# Fitting a minibinder to a Bdellovibrio HPt domain

A tryptophan flanked by lysines marks one end of a helical site on our target, an HPt domain-containing protein from Bdellovibrio. Further along lie a glycine, a hydrophobic patch and two arginines.

Target sequence: MEIDSDLVGVSKQLRALSGFDSHAFNHLLEDTTANTVLRILARFCVSLNECIPALERGSISGESEVVWKAAHKLAGSAEMLGFKEFGKRSKDLSWQLKQSEHIGENLEDVTLYVAQARQLAIHLEAVFPNQKRYL

Starting minibinder: NKKKKKKKKERKKKIIKLKKKIRKLKRELERLKKGPENKENDDKIDDLFIEINWAKYDLKYYENQD

Co-folded model of the target and the binder:
């Protein structure tokens, strides 16, 4: 079945990623089906690629709302899928920036976060080339 | 001390509300899992997983406070 084959391939590549939280990923698989996990991952990939331009624009403009809303959206599934550090950073950054109108002293943190988001997006395109199947 | 005690009481109320919310969301998730397979229900299932995850984040935050 194509779903099971896709899950096996994607899982193998994700678990090879440094820092990937296999326990979180396994827990999600126990709570639902392979198809649902692949859909949630595919939706995360779409969100990631959509949010990166918003994060870049917000880092340049200094507007905290643009950045924290994008980080909030990404935080919703990142940790659950096994992207532990990225998910924690997304949640922390979302909360921190919601407290003010301007990025201000957090600019270095935002810049690093955008770089991390870009690297994750590149990796996910490589490990999950068939993601459109689950949209 | 009165202020500290009041803050602790409000924290406990938040924890109780979040636990109730998570239980409600999990029940709805289980209901949808047993329902028909279509895009609309799949989207709701996916949204519930994300909503539950956010509620769990909030619960962890309040549970870890002094």
């Amino acid at each position: 079945m194509e779903i099971d084959s896709d899950l096996v391939g994607v899982s193998k590549q994700l678990r090879a990623l440094s820092g990937f939280d296999s326990h979180a990923f396994n827990h999600l698989l126990e709570d639902t089906t392979a198809n649902t996990v692949l859909r949630i991952l595919a939706r995360f990939c779409v969100s990631l690629n959509e949010c990166i331009p918003a994060l870049e624009r917000g880092s340049i403009s200094g507007e905290s709302e643009v950045v924290w809303k994008a980080a909030h959206k990404l935080a919703g599934s990142a940790e659950m899928l096994g992207f532990k550090e990225f998910g924690k950073r997304s949640k922390d950054l979302s909360w921190q920036l919601k407290q003010s109108e301007h990025i201000g002293e957090n600019l270095e943190d935002v810049t690093l976060y955008v770089a991390q988001a870009r690297q994750l997006a590149i990796h996910l395109e490589a490990v999950f080339p068939n993601q459109k199947r689950y949209l | 001390n009165k202020k500290k005690k009041k803050k602790k009481k409000e924290r406990k109320k938040k924890i109780i509300k979040l636990k109730k919310k998570i239980r409600k969301l999990k029940r709805e998730l289980e209901r949808l899992k047993k329902g028909p397979e279509n895009k609309e229900n799949d989207d709701k299932i996916d949204d519930l997983f994300i909503e539950i995850n956010w509620a769990k984040y909030d619960l962890k935050y309040y549970e870890n406070q002094d």

Every structure here is a computer prediction, and every outcome is calculated from the modelled interface rather than measured. Substitutions are always in the binder. Each design is built on and compared with the reference, the best design so far.

## The hydrophobic patch and its neighbors

Q: Does changing Asp42 to Gly, Phe49 to Met and Tyr57 to Leu gain or lose affinity? Asp42 pairs with target Arg39, Phe49 covers the target's patch of Leu28, Ile40 and Met80, and Tyr57 hydrogen-bonds to target Glu79.

A: It loses predicted affinity, and no reliable binding mode emerges. Removing a salt bridge and two rings together leaves the cause open.

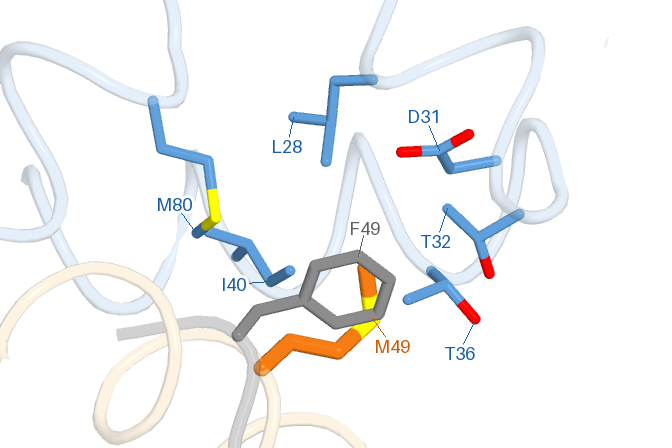
Phe49 to Met near target Leu28, Ile40 and Met80, with the old side chain gray, the new one orange and target residues blue. These views use one predicted model apiece and draw its polar contacts as dashes; the text follows the consensus of the predictions, so the two can differ.

Q: Would Asn53 to Val with Tyr57 to Val disrupt binding? The old residues hydrogen-bond to the target's Gly76 backbone and Glu79, respectively.

A: No, modelled binding looks undisturbed, and the reference stays. In a different pose, Val53 meets target Ile40 and Met80, perhaps offsetting the lost bonds, while Val57 only grazes the surface.

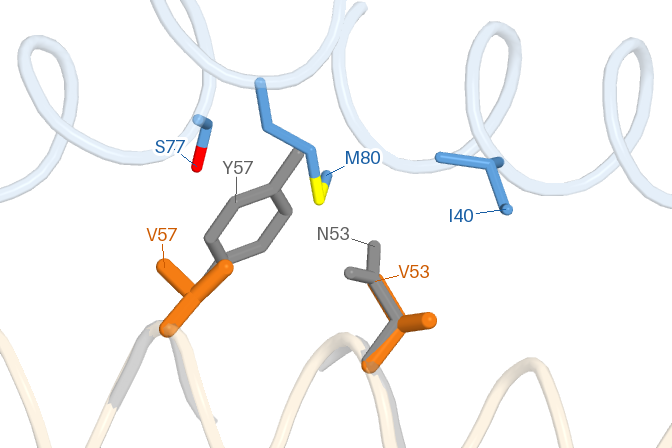
Asn53 to Val and Tyr57 to Val near target Ile40, Ser77 and Met80, with the old binder overlaid on the new pose.

Q: Would ordering Phe49 to Glu, Ile50 to Ser and Trp54 to Tyr give us a better binder? Phe49 covers the patch, Ile50 touches target Gly76, and Trp54 spans target His72, Ala75, Gly76 and Lys91.

A: No, the prediction is a worse binder, with no dependable placement. Charge on the hydrophobic patch is one plausible cause.

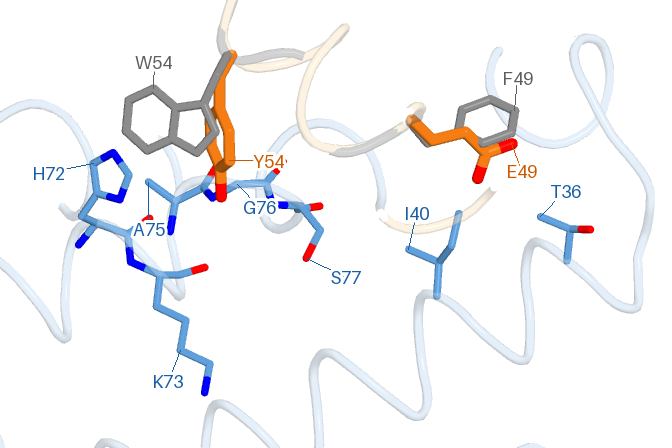
Phe49 to Glu and Trp54 to Tyr, overlaid on the reference pose near target Ile40, His72 and Gly76.

Q: Does Ile50 to Phe alone, where the isoleucine rests on target Gly76, raise or lower affinity?

A: It lowers computed affinity and leaves the pose uncertain. The ring may not fit this version of the interface.

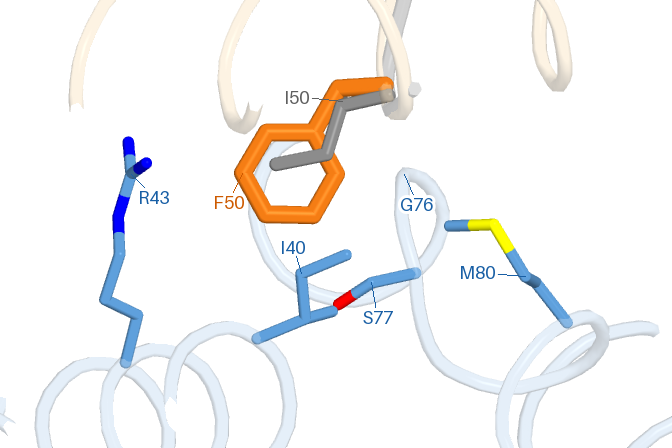
Ile50 to Phe, overlaid on the reference pose near target Ile40, Arg43 and Gly76.

## Around the arginine pair

Q: Asp46 forms salt bridges with target Arg39 and Arg43. Would Asp46 to Leu disrupt binding?

A: No, predicted binding is about the same, so Asp46 stays. Leucine lies against target Ile40 and Arg43, and binder Lys33 gains a salt bridge to target Asp31, which may compensate.

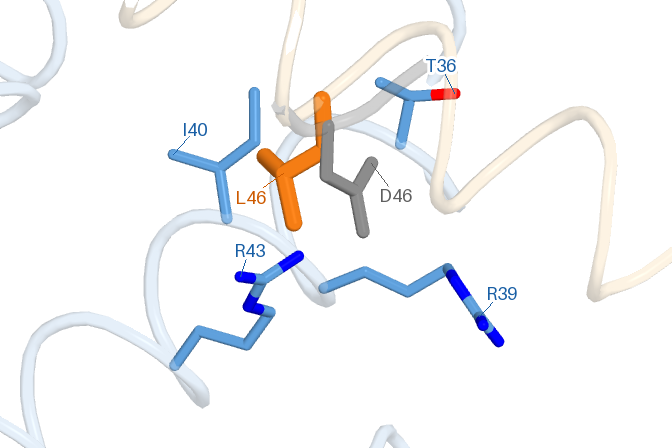
Asp46 to Leu beside target Arg39, Ile40 and Arg43.

Q: Would Asp43 to Ile, Phe49 to Gln and Tyr57 to Glu make a better binder? Binder Asp43 brushes target Arg43, Phe49 occupies the patch, and Tyr57 touches target Glu79 and Lys91.

A: No, we expect a worse one, and its pose is unresolved. Glutamine may suit the patch poorly, or Glu57 may repel target Glu79.

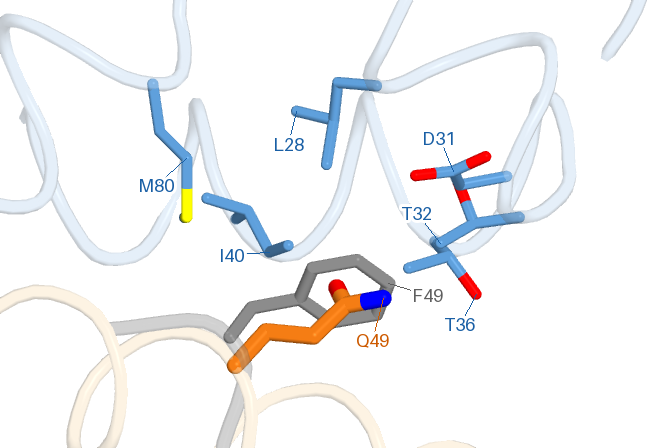
Phe49 to Gln among target Leu28, Ile40 and Met80.

Q: What happens to affinity with Lys33 to Glu, Asp47 to Phe and Phe49 to Thr? Lys33 bonds to the backbone of target Asp31, Asp47 pairs with target Arg43, and Phe49 sits on the patch.

A: Predicted affinity falls, with no convincing complex. Threonine may be too small for the patch, though both charge changes are also suspects.

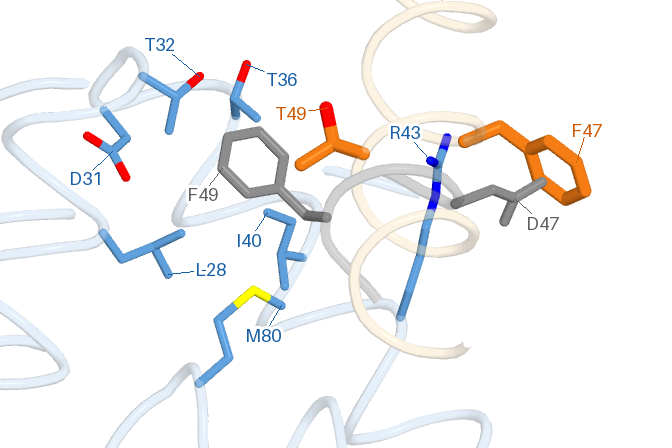
Asp47 to Phe and Phe49 to Thr near target Ile40, Arg43 and Met80.

Q: Would Asp42 to Gln with Asp43 to Trp disrupt binding? The first aspartate pairs with target Arg39, while the second hardly reaches target Arg43.

A: Yes, modelled binding suffers and the placement becomes doubtful. Losing two negative charges near the arginines could be responsible, as could the added bulk.

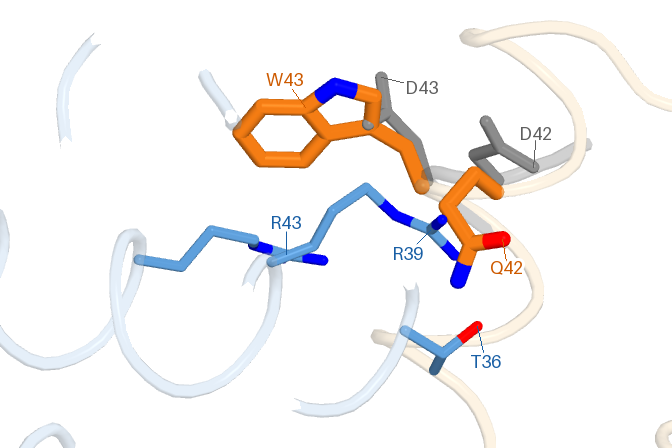
Asp42 to Gln and Asp43 to Trp, overlaid on the reference pose near target Arg39 and Arg43.

## The surface around target Gly76

Q: Should we order Asp47 to Glu, Ile50 to Trp and Asn53 to Met for a better binder? Asp47 pairs with target Arg43, and the other two contact target Gly76.

A: No, it is predicted to be worse and finds no settled pose. Larger side chains may crowd the close approach that glycine allows.

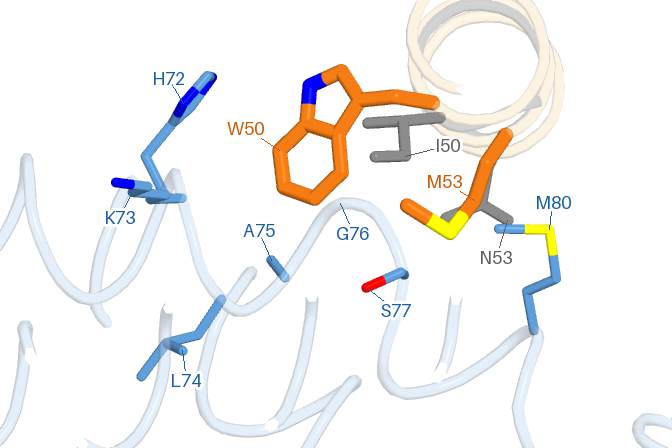
Ile50 to Trp and Asn53 to Met, overlaid on the reference pose near target Gly76, Ser77 and Met80.

Q: Is affinity gained or lost with Asp43 to Glu and Asn53 to Phe? Asp43 skims target Arg43, while Asn53 bonds to the target's Gly76 backbone and touches its Met80.

A: It is lost in the prediction, with no trustworthy pose. Crowding at position 53 is possible, since the earlier valine design tolerates losing the hydrogen bond.

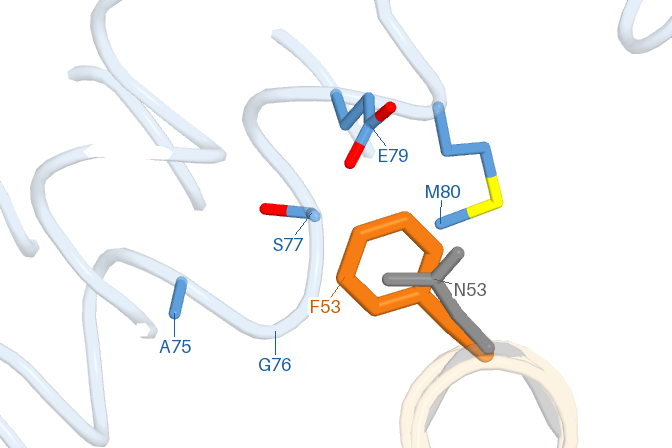
Asn53 to Phe, overlaid on the reference pose near target Gly76, Glu79 and Met80.

Q: Would Ile50 to Lys, replacing a side chain that rests on target Gly76, disrupt binding?

A: No, it greatly enhances predicted binding and becomes the reference. Lys50 lies along target Gly76 and Ser77. Binder Lys33 gains a salt bridge to target Asp31, and binder Glu37 a hydrogen bond to target Thr33. Yet Lys50 approaches the positive target Arg43, and binder Asp46 loses target Arg39, so the contacts do not readily explain so large a gain.

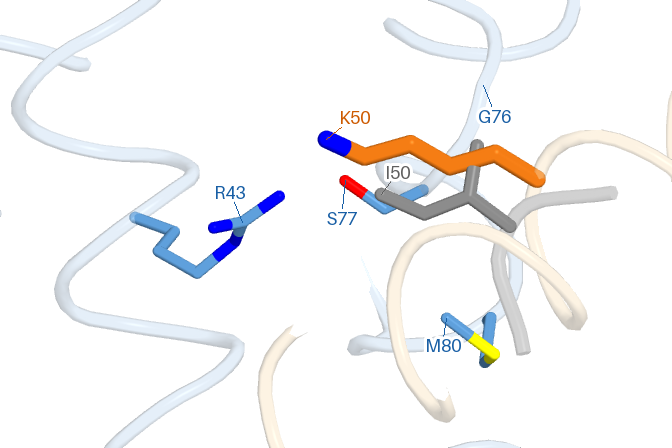
Ile50 to Lys beside target Arg43, Gly76 and Ser77.

## From target Trp95 back to the arginines

Q: Would ordering Trp54 to Ser, Tyr57 to Val and Lys60 to Glu give us a better binder? Trp54 now bonds to the backbone of target His72, Tyr57 contacts target Lys91, Asp92 and Trp95, and Lys60 has no lasting partner.

A: Yes, a better predicted binder, and our new reference. The pose shifts, with Ser54 scarcely reaching target His72. Val57 meets target His72, Ala75, Lys91 and Trp95, and Glu60 forms a salt bridge with that lysine, despite the nearby target Glu79. Smaller side chains and the charge reversal may both contribute.

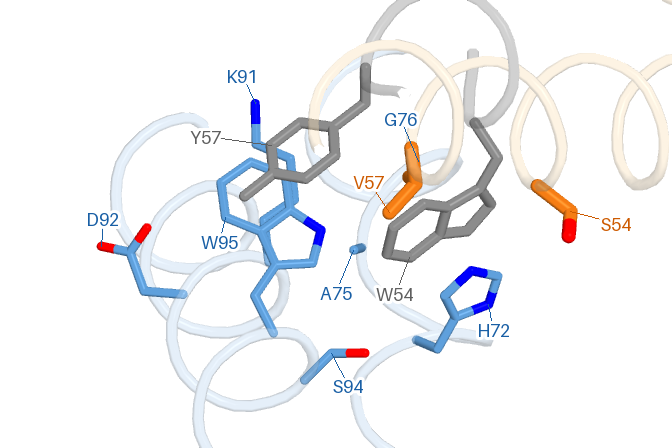
Trp54 to Ser and Tyr57 to Val near target His72, Lys91 and Trp95.

Q: Does Phe49 to Asp with Glu60 to Lys gain or lose affinity? Phe49 still covers the patch, and Glu60 pairs with target Lys91.

A: Computed affinity drops sharply, and no clear pose remains. Both changes plausibly hurt, putting an acid against hydrophobic residues and a lysine against a lysine.

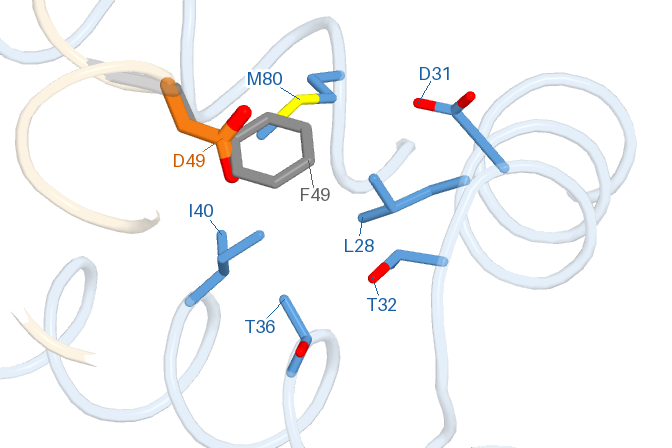
Phe49 to Asp, overlaid on the reference pose near target Leu28, Ile40 and Met80.

Q: Would Asp42 to Asn with Lys50 to Phe disrupt binding? Asp42 pairs with target Arg39, while Lys50 now merely sits near target Arg43.

A: No, predicted binding improves, and both substitutions enter the reference. Asn42 still touches target Arg39, and Phe50 nestles against target Ile40, Arg43 and Ser77, probably trading repulsion for packing. Recall that phenylalanine here sets the starting design back. The shifted pose or the accompanying Asn42 may make the difference.

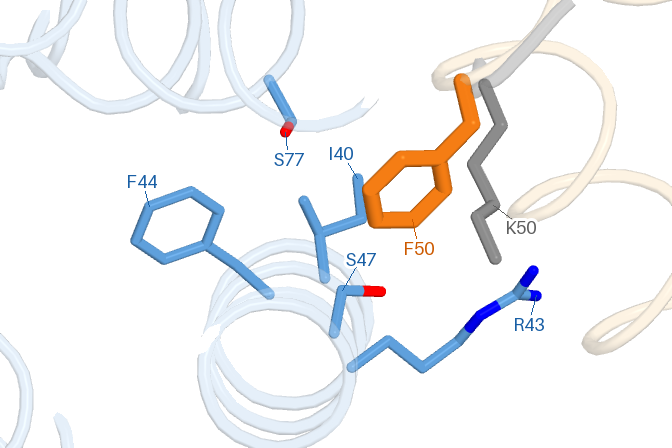
Lys50 to Phe beside target Ile40, Arg43 and Ser77.

Q: Would Asn42 to Asp, Asp46 to Leu and Phe49 to Leu yield a better binder? Asn42 touches target Arg39, Asp46 touches both arginines, and Phe49 spans the patch.

A: No, a worse one is predicted. Asp42 barely reaches target Arg39, Leu46 meets the arginines and target Ile40, and Leu49 retains only target Met80. Lost coverage of the patch seems the likeliest cause, since Asp42 and Leu46 are tolerated earlier.

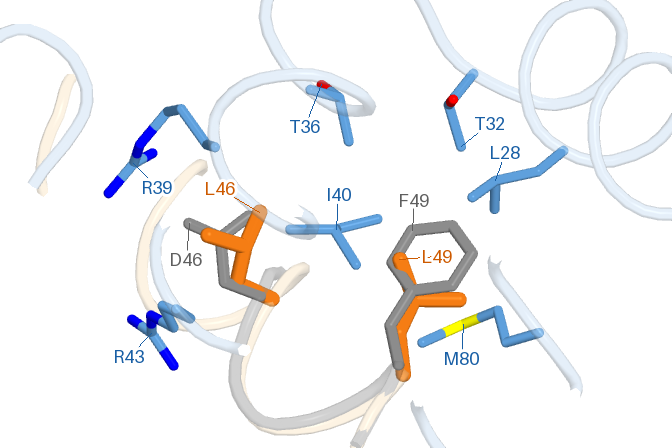
Asp46 to Leu and Phe49 to Leu near target Arg39, Ile40 and Met80.

## The rim and beyond

Q: Does affinity rise or fall with Asn42 to Trp and Tyr61 to Val? The old residues lean on target Arg39 and Trp95, respectively.

A: Modelled affinity falls. Trp42 keeps target Arg39 and Val61 reaches target Lys91 and Trp95, but binder Val57 slips off that tryptophan and Glu60 loses its packing against that lysine. Looser neighboring contacts may explain the decline.

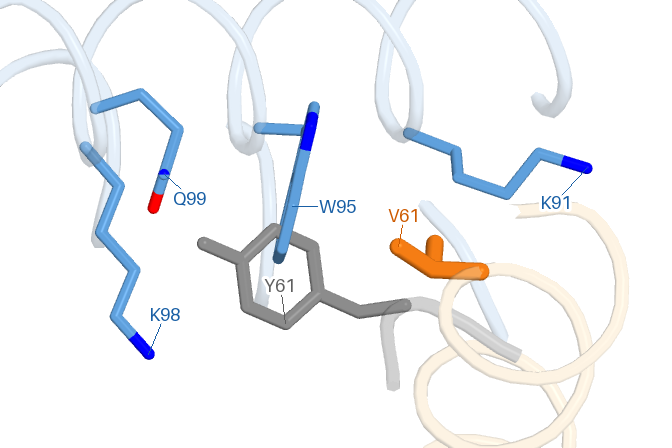
Tyr61 to Val near target Lys91 and Trp95.

Q: Would Ile16 to Lys with Asp66 to Ile disrupt binding? Neither old residue consistently touches the target.

A: No, computed binding looks undisturbed, and the reference stays. The replacements also lack steady contacts, which probably explains the indifference.

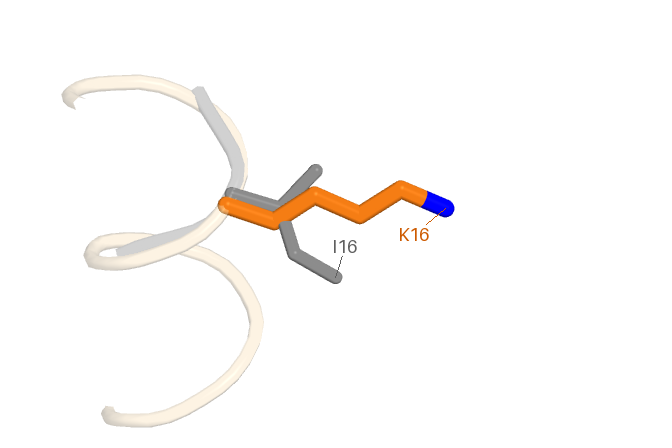
Ile16 to Lys, with no target residue close enough to draw.

## The whole interface

The best design carries Asn42, Phe50, Ser54, Val57 and Glu60. Its interface is confidently modelled, and it is predicted to bind far better than the start.

Final sequence: NKKKKKKKKERKKKIIKLKKKIRKLKRELERLKKGPENKENNDKIDDLFFEINSAKVDLEYYENQD

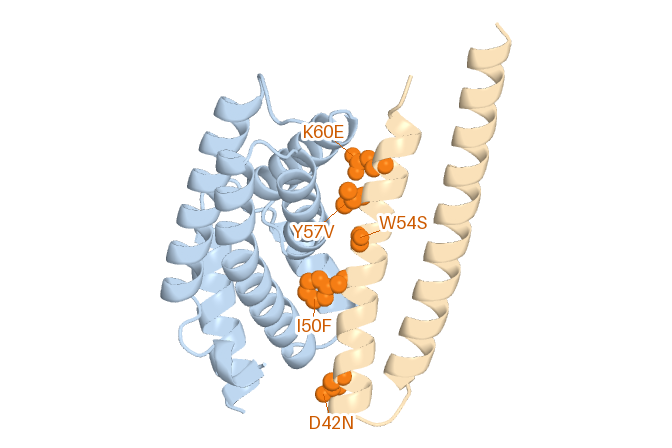
The final complex, with the target pale blue, the binder pale orange and side chains that differ from the start as orange spheres.

The predictions favor phenylalanine at binder position 49, covering target Leu28, Ile40 and Met80. Every design replacing it fares worse, although none changes it alone. Position 50 depends on context: lysine helps the starting design, while phenylalanine suits the remodelled one.

Around this center, the favored binder sets Asp46 and Asp47 against the target's arginines, though leucine can serve at 46, and Lys33 against target Asp31. At the other end, it combines small residues at 54 and 57 with Glu60 facing target Lys91 and Tyr61 on target Trp95. Mostly on the evidence of combined substitutions, the predictions argue against small, polar or acidic residues at 49, bulk at 53, and removing both acids at 42 and 43.